Nanobody design against a RelE/ParE family toxin

The target is a RelE/ParE family toxin of a type II toxin-antitoxin system from unclassified Bacteroidota, possibly one domain of the full protein. The site is mostly helical and mixes hydrophobic, polar and charged side chains.

Target sequence: MVNSRIVKVKRQFDEQGREIVAYIRQKSEQNSQKFIYEVDKVTDQIKQTPKAFPQELNLPSKYNWYRFAIVMKSWKIVFKVTDKYLVFLSIVYAGRHPREVVKLRTSDYS

Starting nanobody: QVQLVESGGGSAQPGGSLRLSCAVSGSIFSNASLGWFRQAPGKQRELVARISSDGSTINYADSVKGRFTISRDNGWNTVYLQSNSLKPEDSAVYYCNVEVRSAALKITVNYWGQGTQVTVSS

Predicted starting complex, target first:
Amino acid sequence: MVNSRIVKVKRQFDEQGREIVAYIRQKSEQNSQKFIYEVDKVTDQIKQTPKAFPQELNLPSKYNWYRFAIVMKSWKIVFKVTDKYLVFLSIVYAGRHPREVVKLRTSDYS
Amino acid sequence: QVQLVESGGGSAQPGGSLRLSCAVSGSIFSNASLGWFRQAPGKQRELVARISSDGSTINYADSVKGRFTISRDNGWNTVYLQSNSLKPEDSAVYYCNVEVRSAALKITVNYWGQGTQVTVSS
């Protein structure tokens, strides 16, 4: 399928991802490379079939706008998909406290 | 823990050949863009050849087109530069480069080898 949505990347998304790269790199150069590669691969998969990914249960919406993907078991990409837009909101540790996930709805509009 | 080890440098006569090799250890080789660069004394480091991560796009500097061939062997995490019809102007330190990038994260990471000297006698 061809992606016809306008793709937006929130500044916090790429900043958070680079922070994760730096974190992983202190422990394993190889895993930091794997993380970079896997994020690129997963974000491309999201662009192609965003609605194949599960709903983010901490951000319920009428049309199932908020969804997530897991990278390397430990990292969670949260994104929003509507008819017109695909928005990458955040990439964080998957065990993040639920109230931090709820804040993504507010930052998405602000 | 990422190491690039170049080999195959040395001396050659004009018209000769050398095969440069770069072994990449401890990395995710299959997603990397691979290149060979060179630097002669007093000059800036310049691209010689680059091969994309899937092998579908290959670029050469104009000065080496038709003489040099870049290739990669993902089963061995190795990149090669077959350097034929060598000229004195090809004398330089040759560096292997591994590049890993993510468009979504706006990040590019480069790894460089120590360099291997190529000397083509006049």

Structures are modelled and binding changes are predicted from those models, so neither is measured. Numbering runs sequentially along each chain. Each variant is made from and compared with the parent, the best design so far.

Initially, the binder's CDR1 meets target Q33 and Y37, while CDR3 spans target residues from D14 to T43.

1. What does I28K do in the binder's CDR1? Result: The variant ranks lower. I28 packs against target Q33, whereas the lysine variant has no reliable pose. A charged side chain may suit this spot less well.

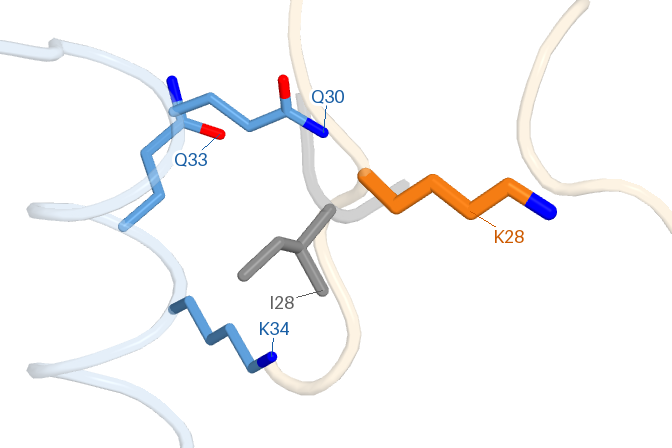
I28K, overlaid on the parent's pose, near target Q30, Q33 and K34, with the old side chain gray, the new orange and target residues blue. Dashes in these pictures mark polar contacts in a single prediction; some don't hold up in repeat predictions, and the text doesn't count them.

2. How does V100A in CDR3 fare? Result: Computed binding goes down sharply. V100 rests against target I36, and with alanine the complex cannot be modelled confidently. Removing two methyl groups probably costs hydrophobic contact.

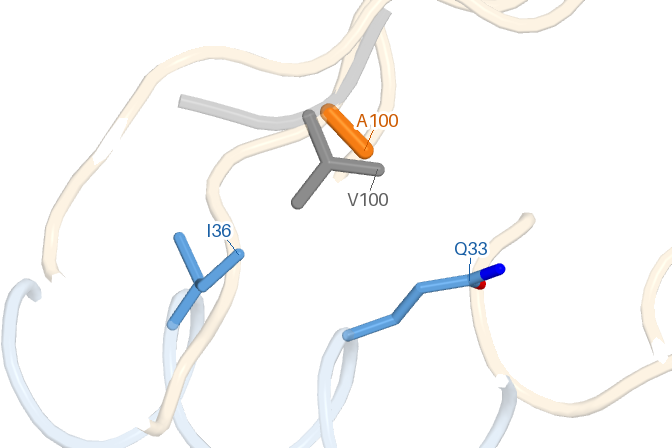
V100A, overlaid on the parent's pose, near target Q33 and I36.

3. What follows from S102T/A104S/I107T in CDR3? Result: This is a far poorer predicted binder, with no dependable pose. In the parent, S102 grazes the target, A104 meets target T43, and I107 lies against target R18, V21 and I36. Losing hydrophobic bulk at 107 is a plausible cause, though the replacements are not separated.

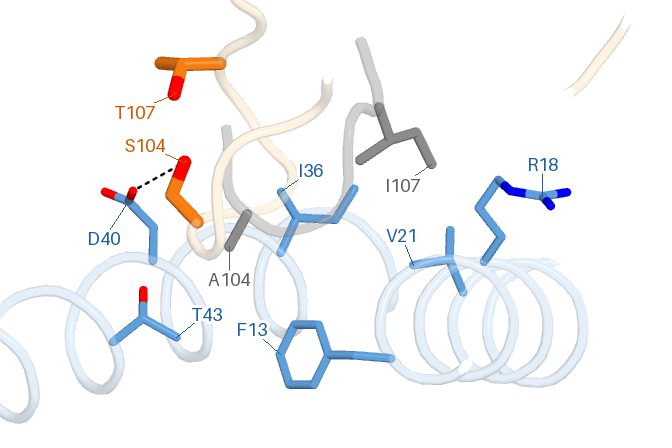
A104S/I107T near target R18, V21, I36 and T43.

4. What about A103W in CDR3? Result: It ranks far lower. A103 hydrogen-bonds to target D40 through its backbone, and the variant has no trustworthy placement. The large indole may not fit where the loop approaches so closely.

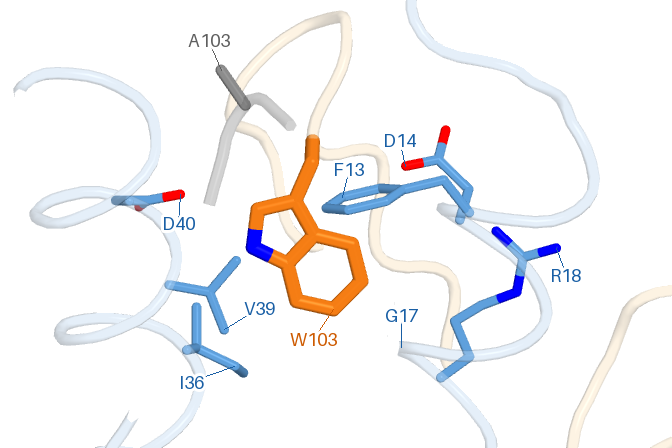
A103W near target F13, V39 and D40.

5. Does Y111V in CDR3 change the prediction? Result: Computed binding is about level, and the parent stays. Y111 packs against and hydrogen-bonds to target E29 and Q33, which valine only brushes. Binder V109 gains contact with target I36, so the tyrosine's contacts seem dispensable or compensated.

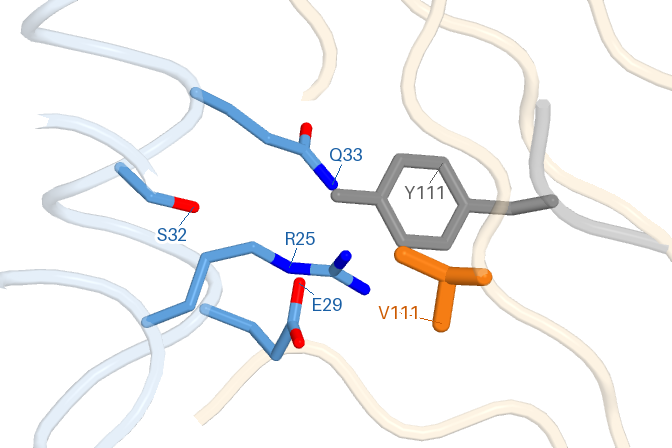
Y111V near target E29 and Q33.

6. Where does V100L in CDR3 rank? Result: It ranks higher and becomes the parent. Leucine keeps valine's contact with target I36 and also reaches Q33 and Y37. Its longer hydrophobic side chain appears to outweigh the loss of binder Y111's packing and its hydrogen bond to target E29.

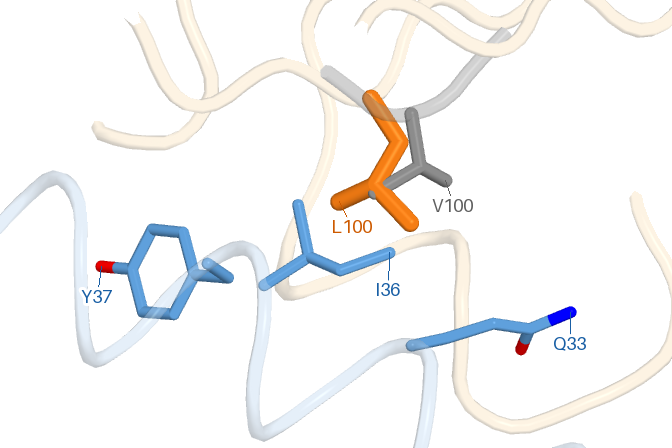
V100L near target Q33, I36 and Y37.

7. What does N31K/S53R/I107L, one replacement in each CDR, do? Result: Computed binding goes up, and all three carry forward. K31 retains contact with target Y37, and R53 packs against that ring, which serine only grazed. L107 contacts target V21 as well as R18 and I36. Binder S102 and A104 gain hydrogen bonds to target D40, while binder L100 leaves target Y37. No single replacement can take the credit.

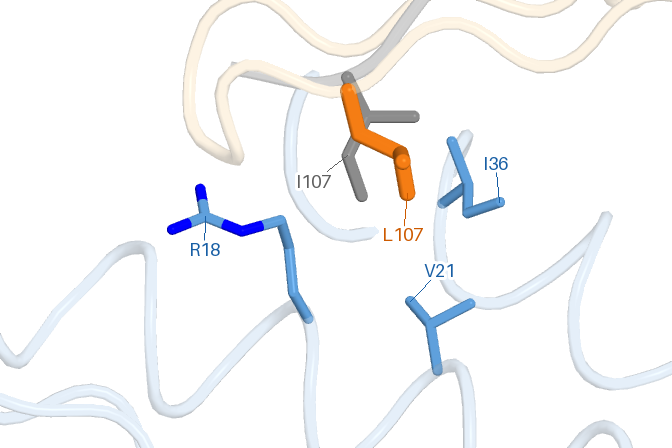
I107L near target R18, V21 and I36.

8. How does K31R in CDR1 compare? Result: It ranks about the same and is not kept. Arginine retains target Y37 and adds packing against K34, but bringing two positive charges together may cancel the benefit.

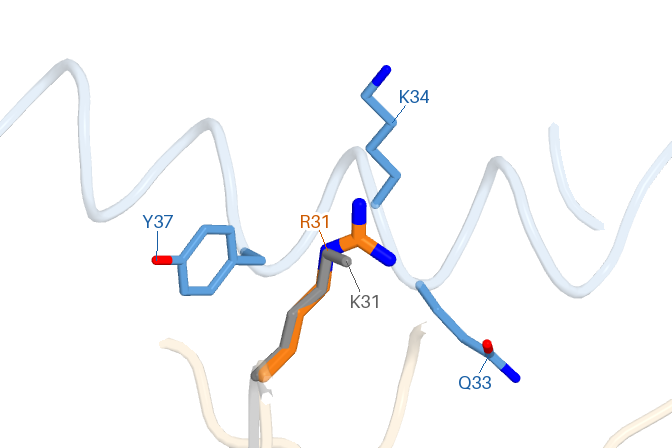
K31R near target Q33, K34 and Y37.

9. What happens with S102A in CDR3? Result: The variant is a much poorer predicted binder, and its pose is uncertain. In this parent, S102 hydrogen-bonds to target D40. Alanine lacks the hydroxyl, which may support both that bond and the loop's shape.

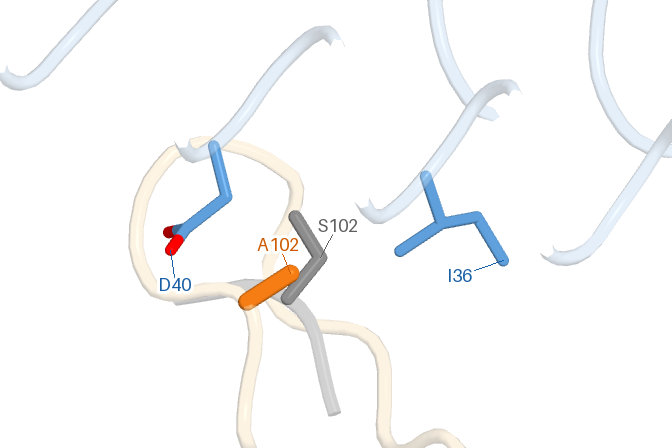
S102A near target I36 and D40.

10. How does K31Y in CDR1 fare? Result: It is a better predicted binder and the new parent. Lysine packs only against target Y37, while tyrosine covers Q33, K34 and Y37, probably supplying breadth without arginine's charge repulsion. Binder R53 gains a salt bridge to target D40, and binder L100 regains target Y37, although binder residues 102 to 104 lose their hydrogen bonds to D40.

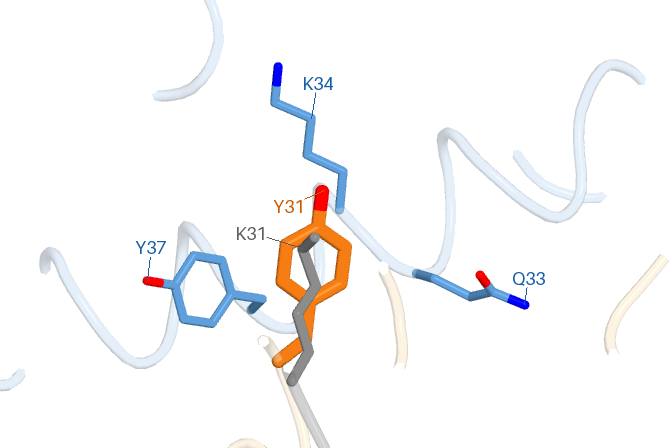
K31Y near target Q33, K34 and Y37.

11. What is the effect of I28E in CDR1? Result: Computed binding goes down. Packing against target Q33 gives way to a backbone hydrogen bond. Despite gains elsewhere, binder R53 loses its salt bridge and L100 loses target I36 and Y37. With both lysine and glutamate ranking lower, position 28 seems to prefer a nonpolar side chain.

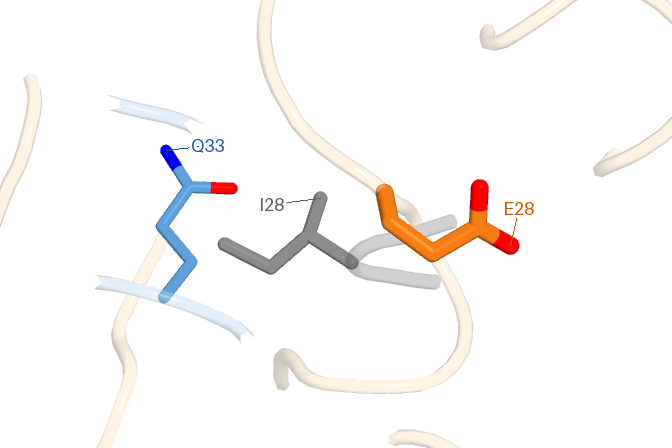
I28E near target Q33.

12. Does S30F in CDR1 alter the ranking? Result: The rank is essentially unchanged, so serine stays. S30 skims target Y37, and phenylalanine finds no lasting partner. Contacts shift elsewhere, but the ring itself apparently adds nothing.

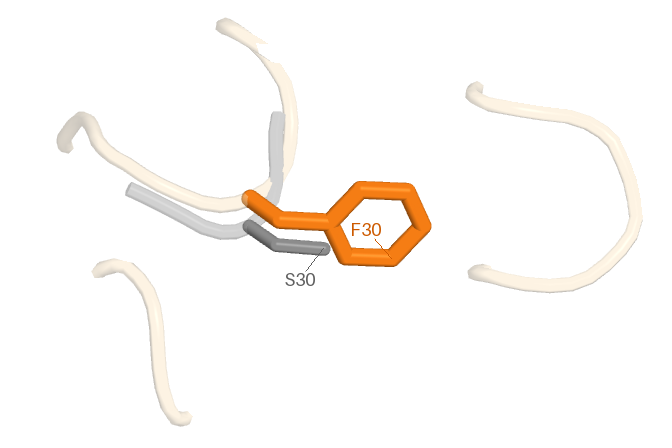
S30F, with no target residue close enough to draw.

13. What about L105F in CDR3? Result: It ranks far lower. Phenylalanine keeps leucine's packing against target F13, G17 and V39 and its backbone bond to R18, and adds F35 and I91. Hydrogen bonds to target D40 return, but binder R53 loses its salt bridge, and L100 and A104 lose packing. The ring may displace the loop, though the contacts do not clearly explain so large a drop.

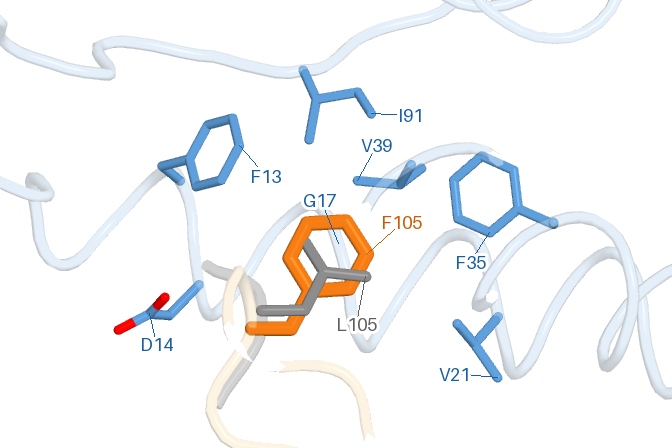
L105F near target F13, G17, F35, V39 and I91.

14. What does S27T do in CDR1? Result: It gives a poorer predicted binder. Serine hardly reaches target Q30, while threonine packs against Q33. Binder I28 and Y31 both lose Q33, and the R53 salt bridge disappears, suggesting that the new contact displaces more useful ones.

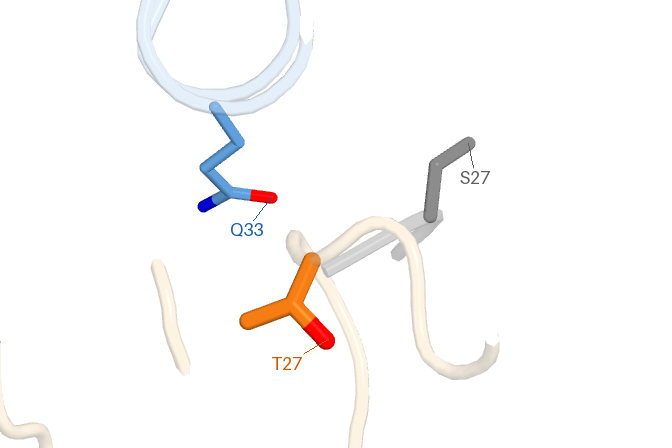
S27T near target Q33, with the parent overlaid on the variant's pose.

15. How does S102M in CDR3 compare? Result: Computed binding goes down steeply. Serine only lightly touches the target in this parent, whereas methionine presses against target F35, I36, V39 and D40. Binder L105 loses target V39, and binder K106 loses its salt bridge to target D14. Taken with S102A, this suggests a need for both small size and polarity.

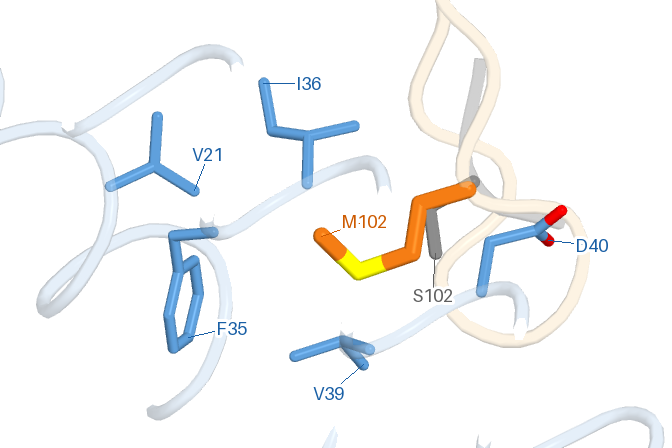
S102M near target F35, I36, V39 and D40.

16. What follows from L100W/A104W/L107D in CDR3? Result: The variant ranks much lower and has no reliable pose. Tryptophans replace side chains that meet target Q33, I36, Y37 and T43, and aspartate replaces a leucine lying against target V21 and I36. Crowding and a buried charge are both plausible causes.

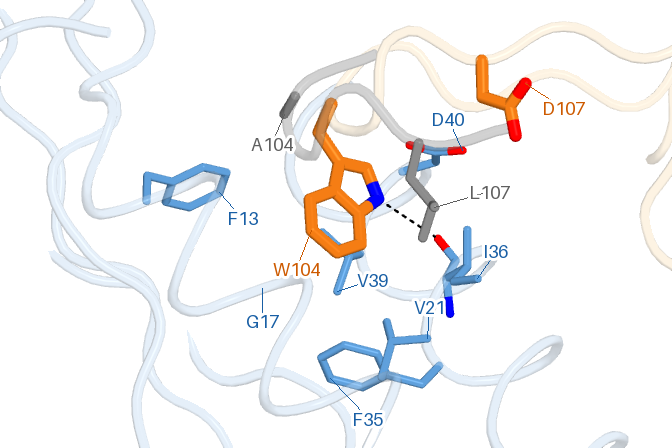
A104W/L107D near target F13, V21, I36 and V39.

17. Where does R53K/K106N/L107N, spanning CDR2 and CDR3, rank? Result: It ranks lower. K53 preserves the packing against target Y37 and the salt bridge to D40. N106 gives up the salt bridge to target D14, and N107 keeps target R18 but loses V21 and I36. The contacts point toward the asparagines, without isolating either.

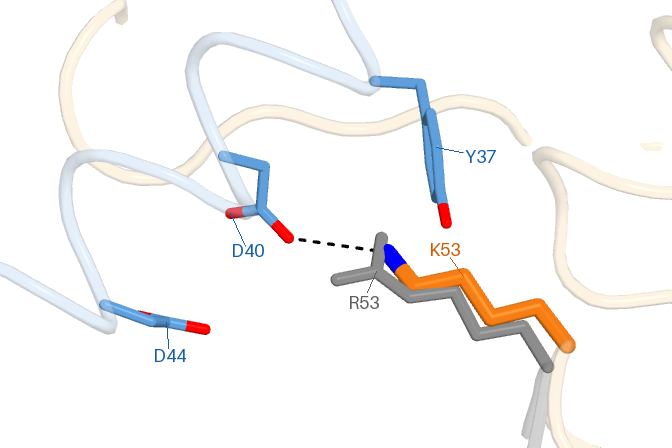
R53K near target Y37, D40 and D44.

18. What happens with Y31A/K106E/L107Y in CDR1 and CDR3? Result: This is a far poorer predicted binder, with no dependable placement. Alanine removes the ring covering target Q33, K34 and Y37, glutamate reverses the charge that pairs with target D14, and tyrosine may crowd target V21 and I36. Any of these could contribute.

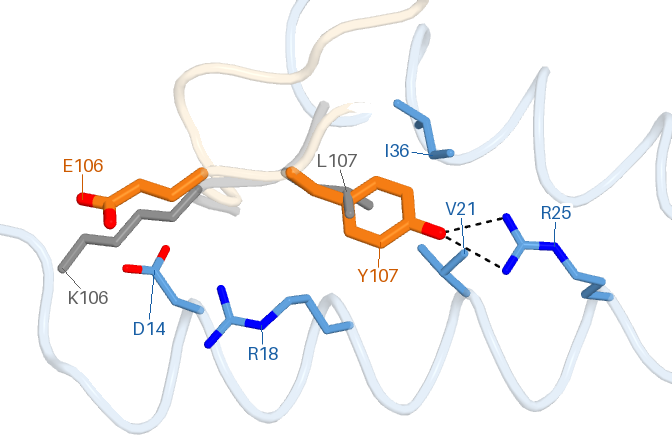
K106E/L107Y near target D14, R18, V21 and I36.

The best design is variant 10, which carries N31Y/S53R/V100L/I107L relative to the start. It ranks far higher than the starting nanobody, and its interface is predicted with confidence.

Final nanobody: QVQLVESGGGSAQPGGSLRLSCAVSGSIFSYASLGWFRQAPGKQRELVARISRDGSTINYADSVKGRFTISRDNGWNTVYLQSNSLKPEDSAVYYCNVELRSAALKLTVNYWGQGTQVTVSS

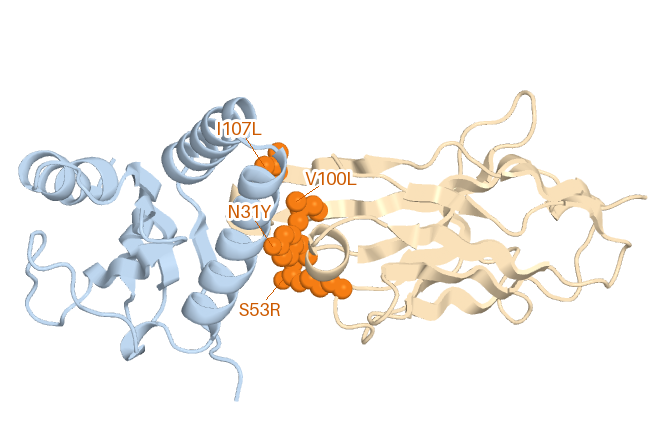
The final complex, with the target pale blue, the binder pale orange and side chains that differ from the start as orange spheres.

For this target, the predictions favor aliphatic side chains in CDR3: L100 against target Q33, I36 and Y37, L105 against target F13, G17 and V39, and L107 against target R18, V21 and I36. In CDR1, they favor nonpolar I28 on target Q33 and aromatic Y31 across target Q33, K34 and Y37. Positive side chains at binder positions 53 and 106 pair with target D40 and D14, respectively, although neither position is tested alone.

The predictions also favor keeping binder positions 102 to 104 small, with serine at 102. They argue against charge at 28, threonine at 27, shrinking 100 and phenylalanine at 105, and, from combined replacements only, against polar side chains at 107. Added contacts need weighing against those they displace elsewhere in the interface.